# Side-chain replacements in a minibinder against a DcrB-related protein

The target is a DcrB-related protein from a Polyangiaceae bacterium.

Target sequence: MSTYYLNEAVIDLPERPFVDKTIHGLESKLPGDKTLGVLVHRRPVEGERSLHALVAENVALNQKRLMAFKVLDEAEGSVGGVPGILLRTSWHNERATYYQLQAHVVFDGKVMIFAVSGPIEEQAACDETFQSILQTITWRTE

Starting binder sequence: GEVKVSEAKLNDLVEVRFEFQENEVIYIGKVVKLQEWSGKKYFLLNVSYMKYKGKEREVDDKFLLGEDDPAEVFKLN

Computed backbone of the complex, before any changes:
Amino acid sequence: MSTYYLNEAVIDLPERPFVDKTIHGLESKLPGDKTLGVLVHRRPVEGERSLHALVAENVALNQKRLMAFKVLDEAEGSVGGVPGILLRTSWHNERATYYQLQAHVVFDGKVMIFAVSGPIEEQAACDETFQSILQTITWRTE
Amino acid sequence: GEVKVSEAKLNDLVEVRFEFQENEVIYIGKVVKLQEWSGKKYFLLNVSYMKYKGKEREVDDKFLLGEDDPAEVFKLN
């Protein structure tokens, strides 16, 4: 039996090679039936590719898939004391222009990605939420 | 006539032409905000018209265009 922890419960699983594919998703209502979203997801780091290379690959993919995708700003920054890459992006989906802030960081052998998104006209709310995440993030060591 | 993103002003009515997945996209809208990130100029349109893959639609959307985006911008009367 191996123990798996959720926010609400602890469960035991048979001994099998389970892969944790959890994505944390939060939504908040904005004026005019709009939504501000927070996503936190992860994937394992395999091979010897740098964080910069992994981010560049993701940007190139999005440039092919998303209409009018652009990186408005890119910077190196600290994510809970760990060096990371911060992106400001936008794209269009025939109904609206979306705005998304992303922090990419390698922690505990995983690429962790913290993303805040909303309609472009709600840039201020997205920025505020993203800064709150960056200012308060504390990595768990246990 | 054709203008650069950096030359557009608030309330200009513009036609924007660009390409997505080898198809032309045409937007017509009014410049409602001028912005700058990393020293590069952008404008935000309120888009009222879109043409894509041969279909024309009236829309009510926001569209952000930067000076380095591969697009043509035409100021309308």

All structures and changes in binding described here are computed, not measured.

## 1. W37T+F63S

In the starting design, the first incumbent, binder W37 on strand 2 packs against target L72 and R88, and binder F63 on strand 5 against target A68 and H92. Replacing both reduces predicted binding, and no reliable pose emerges. Small polar side chains probably cannot cover the surfaces these rings occupied, although their separate effects are unresolved.

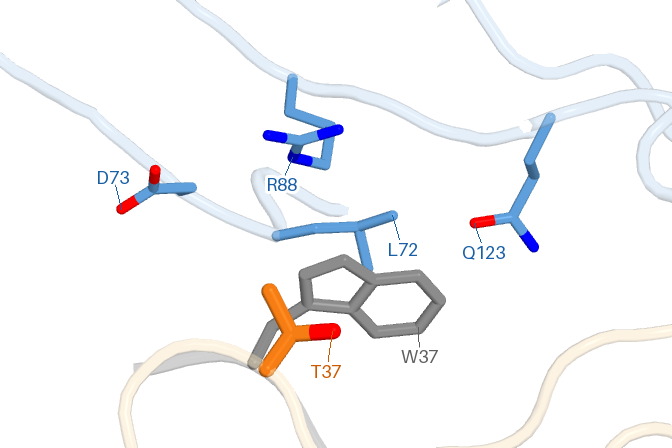
W37T near target L72, D73, R88 and Q123, with the old side chain gray, the new one orange and target residues blue. Dashes in these pictures mark polar contacts in a single prediction; the text counts only contacts that most of the models share.

## 2. S38A+D61N

Binder S38, in a loop, hydrogen bonds to target D73, while D61 on strand 5 rests against target R95. The design scores above the start and becomes the incumbent, carrying both replacements forward. A38 only grazes target L72 and D73. N61 hydrogen bonds to target H92 and the backbone of N93, E94 and A96, and packs against R95 and A96. Unlike aspartate, asparagine can donate hydrogen bonds, which may suit this target loop, but neither replacement is isolated.

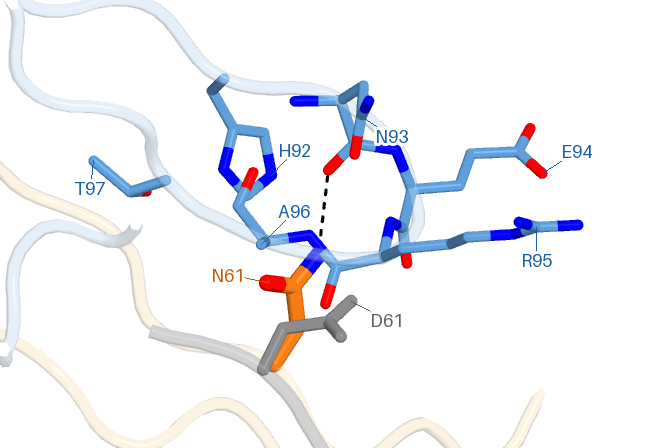
D61N beside target residues H92 through T97.

## 3. F63S

The ring of binder F63 lies against target A68 and H92. With serine here, predicted binding is reduced. S63 hydrogen bonds to H92 but gives up the packing, and binder N61 and K62 lose some hydrogen bonds to the target. Gains around target K64 and M67 apparently fail to compensate for the missing ring.

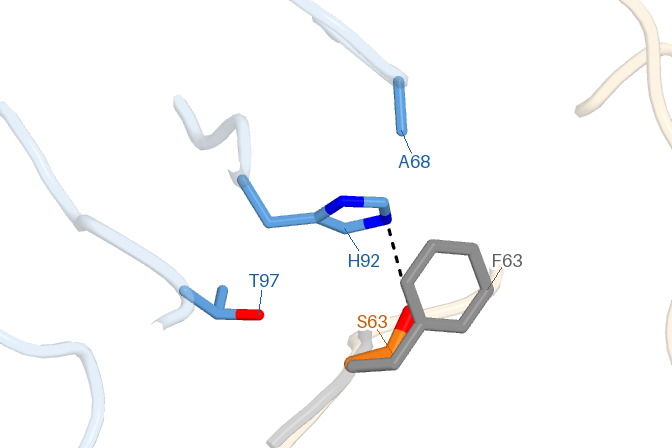
F63S with target A68, H92 and T97.

## 4. Q35K+N61K

Binder Q35 on strand 2 hydrogen bonds to target Q123, and N61 to target H92 and the loop that follows. The double lysine design scores far below the incumbent and has no dependable pose. Lysine at 61 may be too long for the asparagine's hydrogen bonds and would bring positive charge near target R95, though Q35K could also contribute.

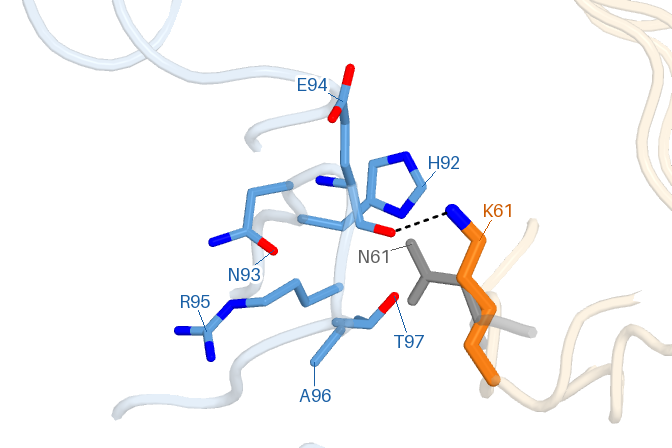
N61K alongside target residues H92 through T97.

## 5. A38K

Binder A38 makes only glancing contact with target L72 and D73. Lysine is predicted to diminish binding. K38 packs against D73 and forms a salt bridge with it, but binder N61 loses its hold on target N93 and A96. An exposed ion pair may be worth too little to offset that loss.

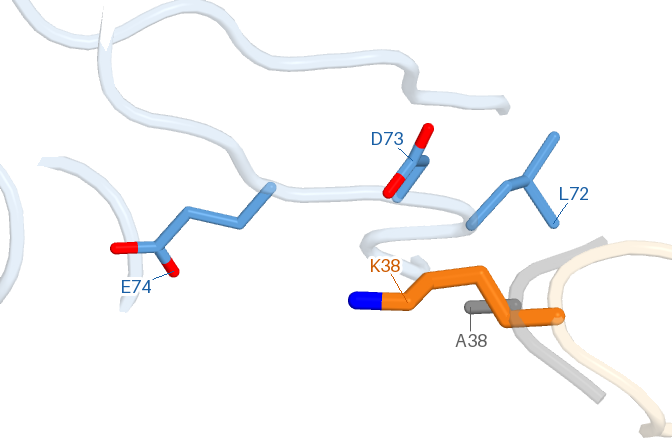
A38K near target L72, D73 and E74.

## 6. D69N

Binder D69, in a loop, packs against target K70 and forms a salt bridge with it. Predicted binding is greatly reduced by the replacement, and the binder cannot be placed with confidence. Because asparagine keeps nearly the same shape, the missing negative charge is the likely cause.

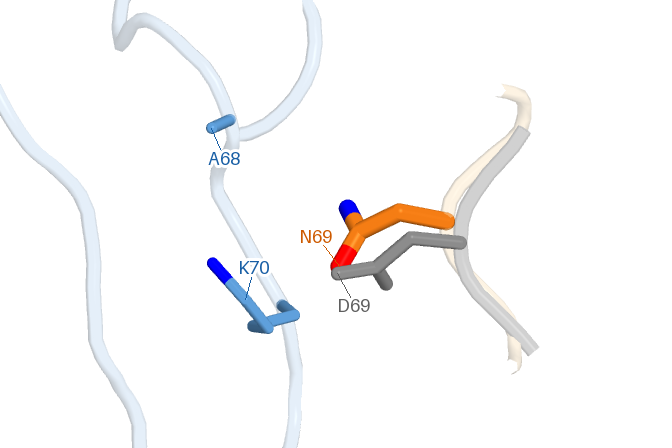
D69N with target A68 and K70.

## 7. D60Y+F63D

Binder D60, in a loop, just brushes target R95, whereas F63 packs against target A68 and H92. This design is far inferior by the score and yields no trustworthy pose. Aspartate removes the ring already implicated by design 3 and puts a charge on a packing surface, where shedding water would be costly. The share due to D60Y is unknown.

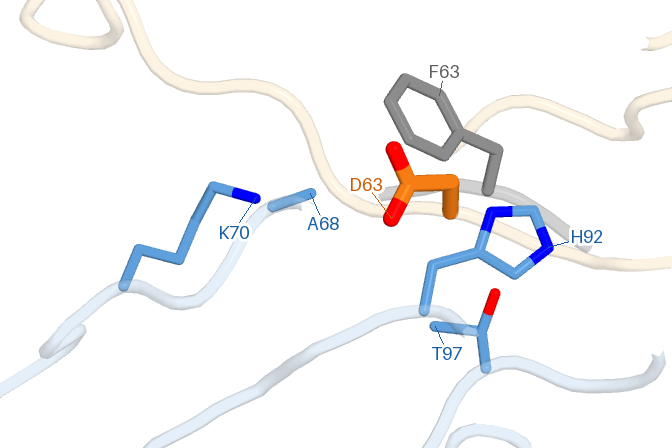
F63D among target A68, K70, H92 and T97.

## 8. N61L+L64Y

Binder N61 hydrogen bonds to the target's H92–A96 segment. L64, also on strand 5, packs against target L72 and hydrogen bonds to target K70 through its backbone. The pair scores far below the incumbent, leaving the pose uncertain. Leucine cannot reproduce the amide's hydrogen bonds, and tyrosine may be too bulky at 64; either could be responsible.

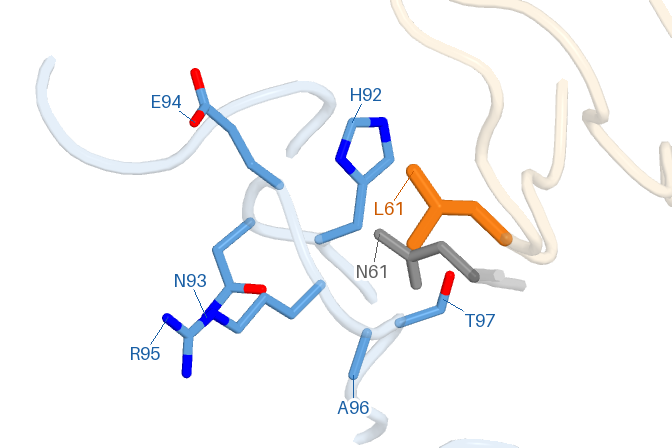
N61L next to target residues H92 through T97.

## 9. R57L+D69N

Binder R57 on strand 4 forms a salt bridge with target E94, as binder D69 does with target K70. Neutralizing both is predicted to diminish binding sharply, and no credible complex results. D69N alone has a comparable effect in design 6, so little can be inferred about R57L.

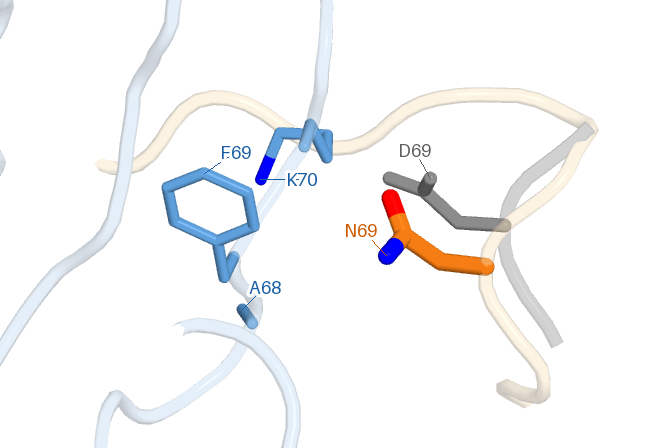
D69N near target A68, F69 and K70.

## 10. K62R

Binder K62 on strand 5 makes backbone hydrogen bonds to target H92 and T97 and packs against target I120 and E121. The arginine variant is inferior by the score. R62 keeps those bonds and the I120 contact but leaves E121. Its broad, polar guanidinium group may fit poorly beside a nonpolar isoleucine.

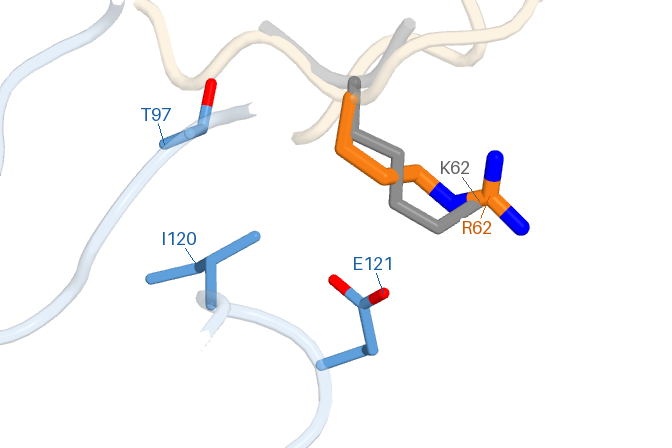
K62R with target T97, I120 and E121.

## 11. L64M

Binder L64 sits against target L72, with its backbone hydrogen bonded to target K70. Methionine greatly reduces predicted binding, and no pose is well supported. Both residues are hydrophobic, so the site may need leucine's compact, branched shape. That would also fit design 8, which includes tyrosine here.

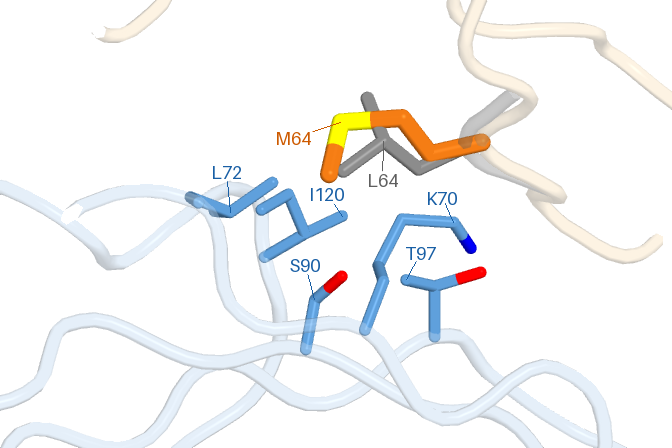
L64M among target K70, L72, S90, T97 and I120.

## 12. Y27A+A38M

Binder Y27 on strand 2 both packs against and hydrogen bonds to target H92, while A38 scarcely reaches target L72 and D73. The design scores below the incumbent. A27 has no persistent target contact, M38 packs against D73, and binder N61 slips away from target N93 and A96. Extra packing on target M67 does not rescue the design. Losing the ring at 27 is a plausible cause, but A38M may add to it.

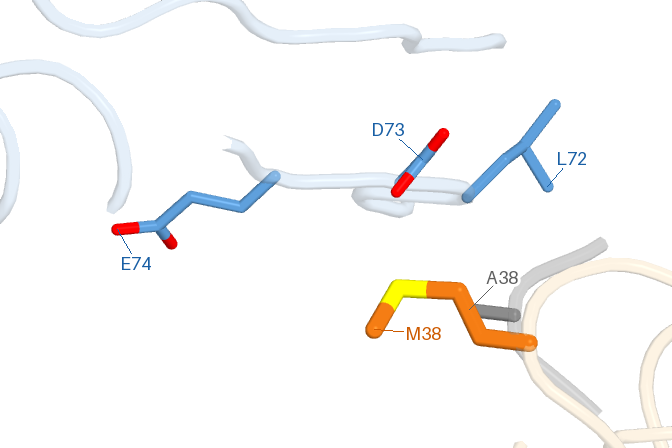
A38M beside target L72, D73 and E74.

## 13. F63Y

Binder F63 contacts target A68 and H92 with an entirely nonpolar side chain. When a hydroxyl is added, predicted binding is reduced. Y63 packs against the same residues, and binder M50 and Y52 gain contact with target M67, so the contacts do not explain the decline. The hydroxyl may be poorly accommodated.

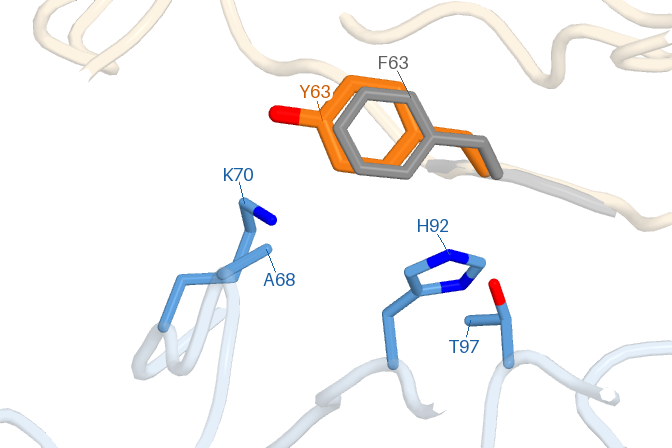
F63Y with target A68, K70, H92 and T97.

## 14. Y27T+N61R

Binder Y27 and N61 both hydrogen bond to target H92; Y27 also packs against it, and N61 engages the adjoining loop. Replacing them gives a design far inferior by the score, without a reliable pose. Threonine removes the ring, and arginine, like lysine in design 4, would put a long cationic side chain near target R95. Their effects cannot be separated.

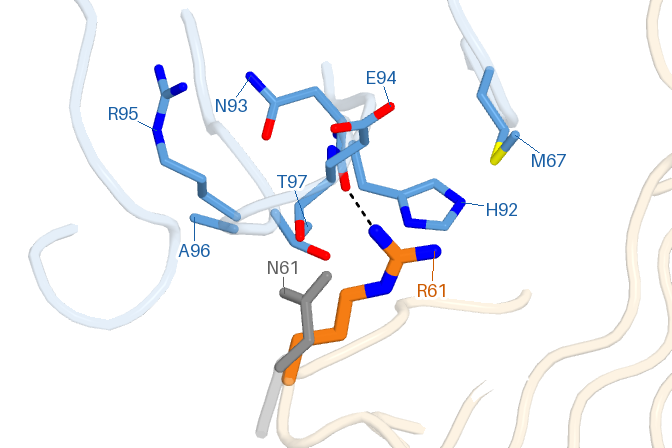
N61R near target M67 and residues H92 through T97.

## 15. N61L

Binder N61 hydrogen bonds to target H92 and the backbone of N93, E94 and A96. On its own, leucine is predicted to diminish binding. L61 packs against target H92 and R95 without these bonds, and binder K62 loses its backbone bond to H92. A short polar group thus seems preferable here. The decline is milder than in design 8, suggesting that L64Y adds a penalty there.

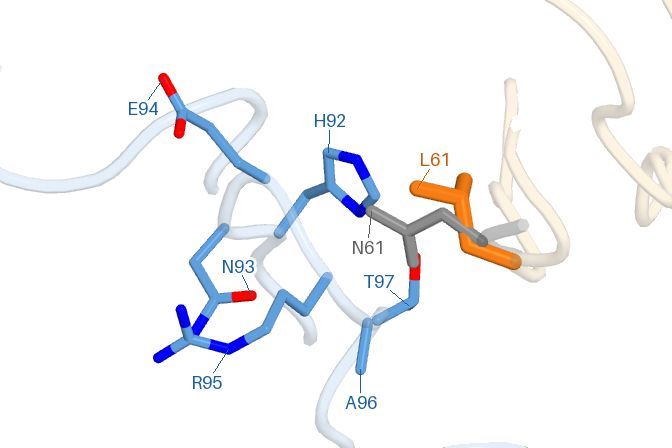
N61L against target residues H92 through T97.

## 16. A38Q+Y42V

Binder A38 lightly touches target L72 and D73, and Y42 on strand 3 packs against target K70 and L72. Predicted binding is strongly reduced, with no convincing placement of the binder. Valine probably cannot span the surface that tyrosine covers, although lengthening residue 38 may also count against the design.

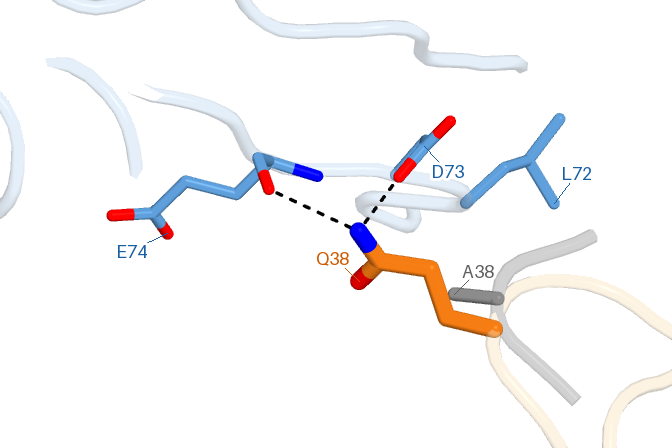
A38Q with target L72, D73 and E74.

## 17. R57K+F63S

Binder R57 pairs with the charge of target E94, and F63 packs against target A68 and H92. This combination scores below the incumbent. K57 preserves the salt bridge, but S63 only skims target H92 and T97, and binder K62 loses its backbone bond to H92. As in design 3, the missing ring could account for the result.

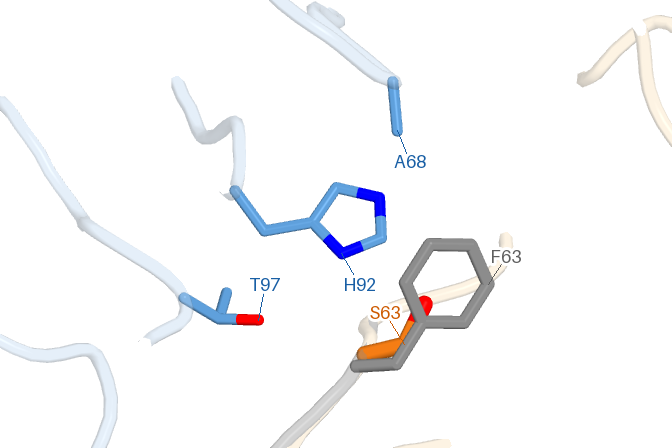
F63S near target A68, H92 and T97.

## 18. W37Y+K62L

Binder W37 packs against target L72 and R88. K62 lies against target I120 and E121 and makes backbone hydrogen bonds to target H92 and T97. Predicted binding is improved, and both replacements enter the new incumbent.

Y37 retains the tryptophan's partners and also packs against and hydrogen bonds to target Q123. L62 keeps the lysine's contacts and adds a backbone-to-backbone hydrogen bond with T97, although binder N61 loses contact with target N93 and A96. Leucine favors strands and may suit I120 better than lysine or arginine, but the gain cannot be assigned to either replacement.

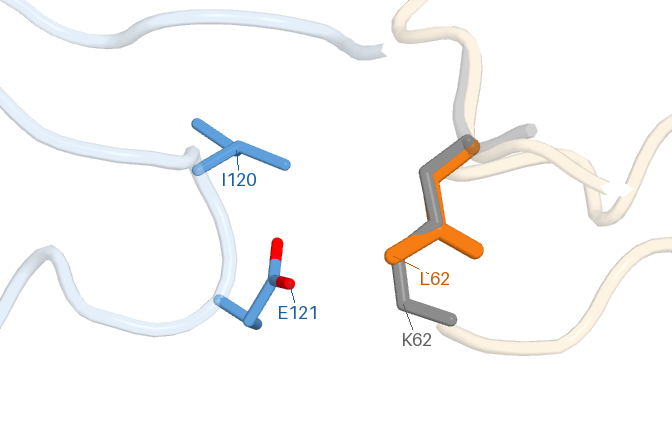
K62L beside target I120 and E121.

## 19. Y27F

Binder Y27 packs against target H92 and hydrogen bonds to it. Removing the hydroxyl is predicted to boost binding greatly, and this design becomes the incumbent. F27 keeps the packing, and binder N61 picks up a hydrogen bond to H92 while losing that to the target E94 backbone. Binder Y42 no longer packs against target K70.

The hydroxyl may have competed with N61 for the histidine, or been costly to bury. Together with the alanine and threonine designs, this suggests that the ring is the useful part of residue 27.

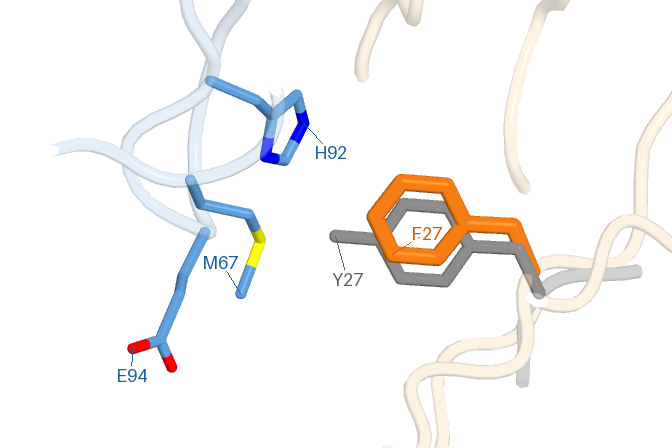
Y27F with target M67, H92 and E94.

## Final design and what the target favors

Design 19 is the best overall. It carries Y27F+W37Y+S38A+D61N+K62L, scores far above the start and has a confidently predicted interface.

Final binder sequence: GEVKVSEAKLNDLVEVRFEFQENEVIFIGKVVKLQEYAGKKYFLLNVSYMKYKGKEREVDNLFLLGEDDPAEVFKLN

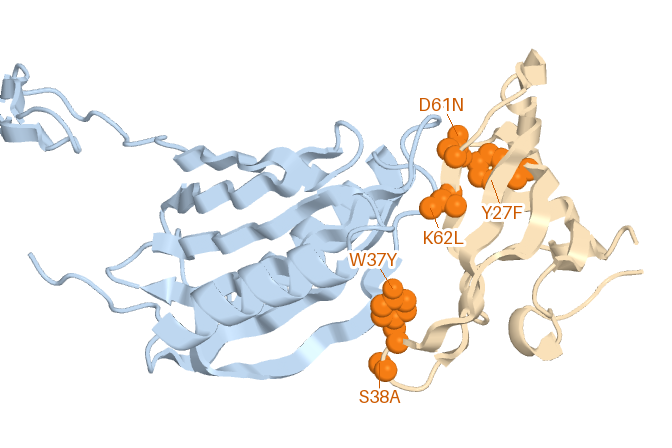
The whole final complex, with the target pale blue, the binder pale orange and side chains that differ from the start as orange spheres.

The predictions favor phenylalanine at binder positions 27 and 63, both packed against target H92. Tyrosine is inferior at each, and designs with small residues there also score lower. Position 61 favors a short, neutral hydrogen-bonding side chain, asparagine, over leucine; lysine and arginine appear only in poorly scoring pairs.

Binder strand 5 is anchored by backbone hydrogen bonds from position 62 to target T97 and from 64 to target K70. Position 64 favors leucine against target L72, with even methionine strongly disfavored. Position 69 favors a negative charge opposite K70. Paired replacements give weaker support for leucine at 62 beside target I120, aromatic residues at 37 and 42 over L72, and a small residue at 38.

Binder F18, F20, M50 and Y52 cover target M67 in the model but are untested, and either arginine or lysine at 57 can pair with target E94. Overall, the predictions favor preserving close nonpolar packing and the K70 salt bridge, and avoiding arginine at 62, lysine at 38 and hydroxyls on the rings that meet H92.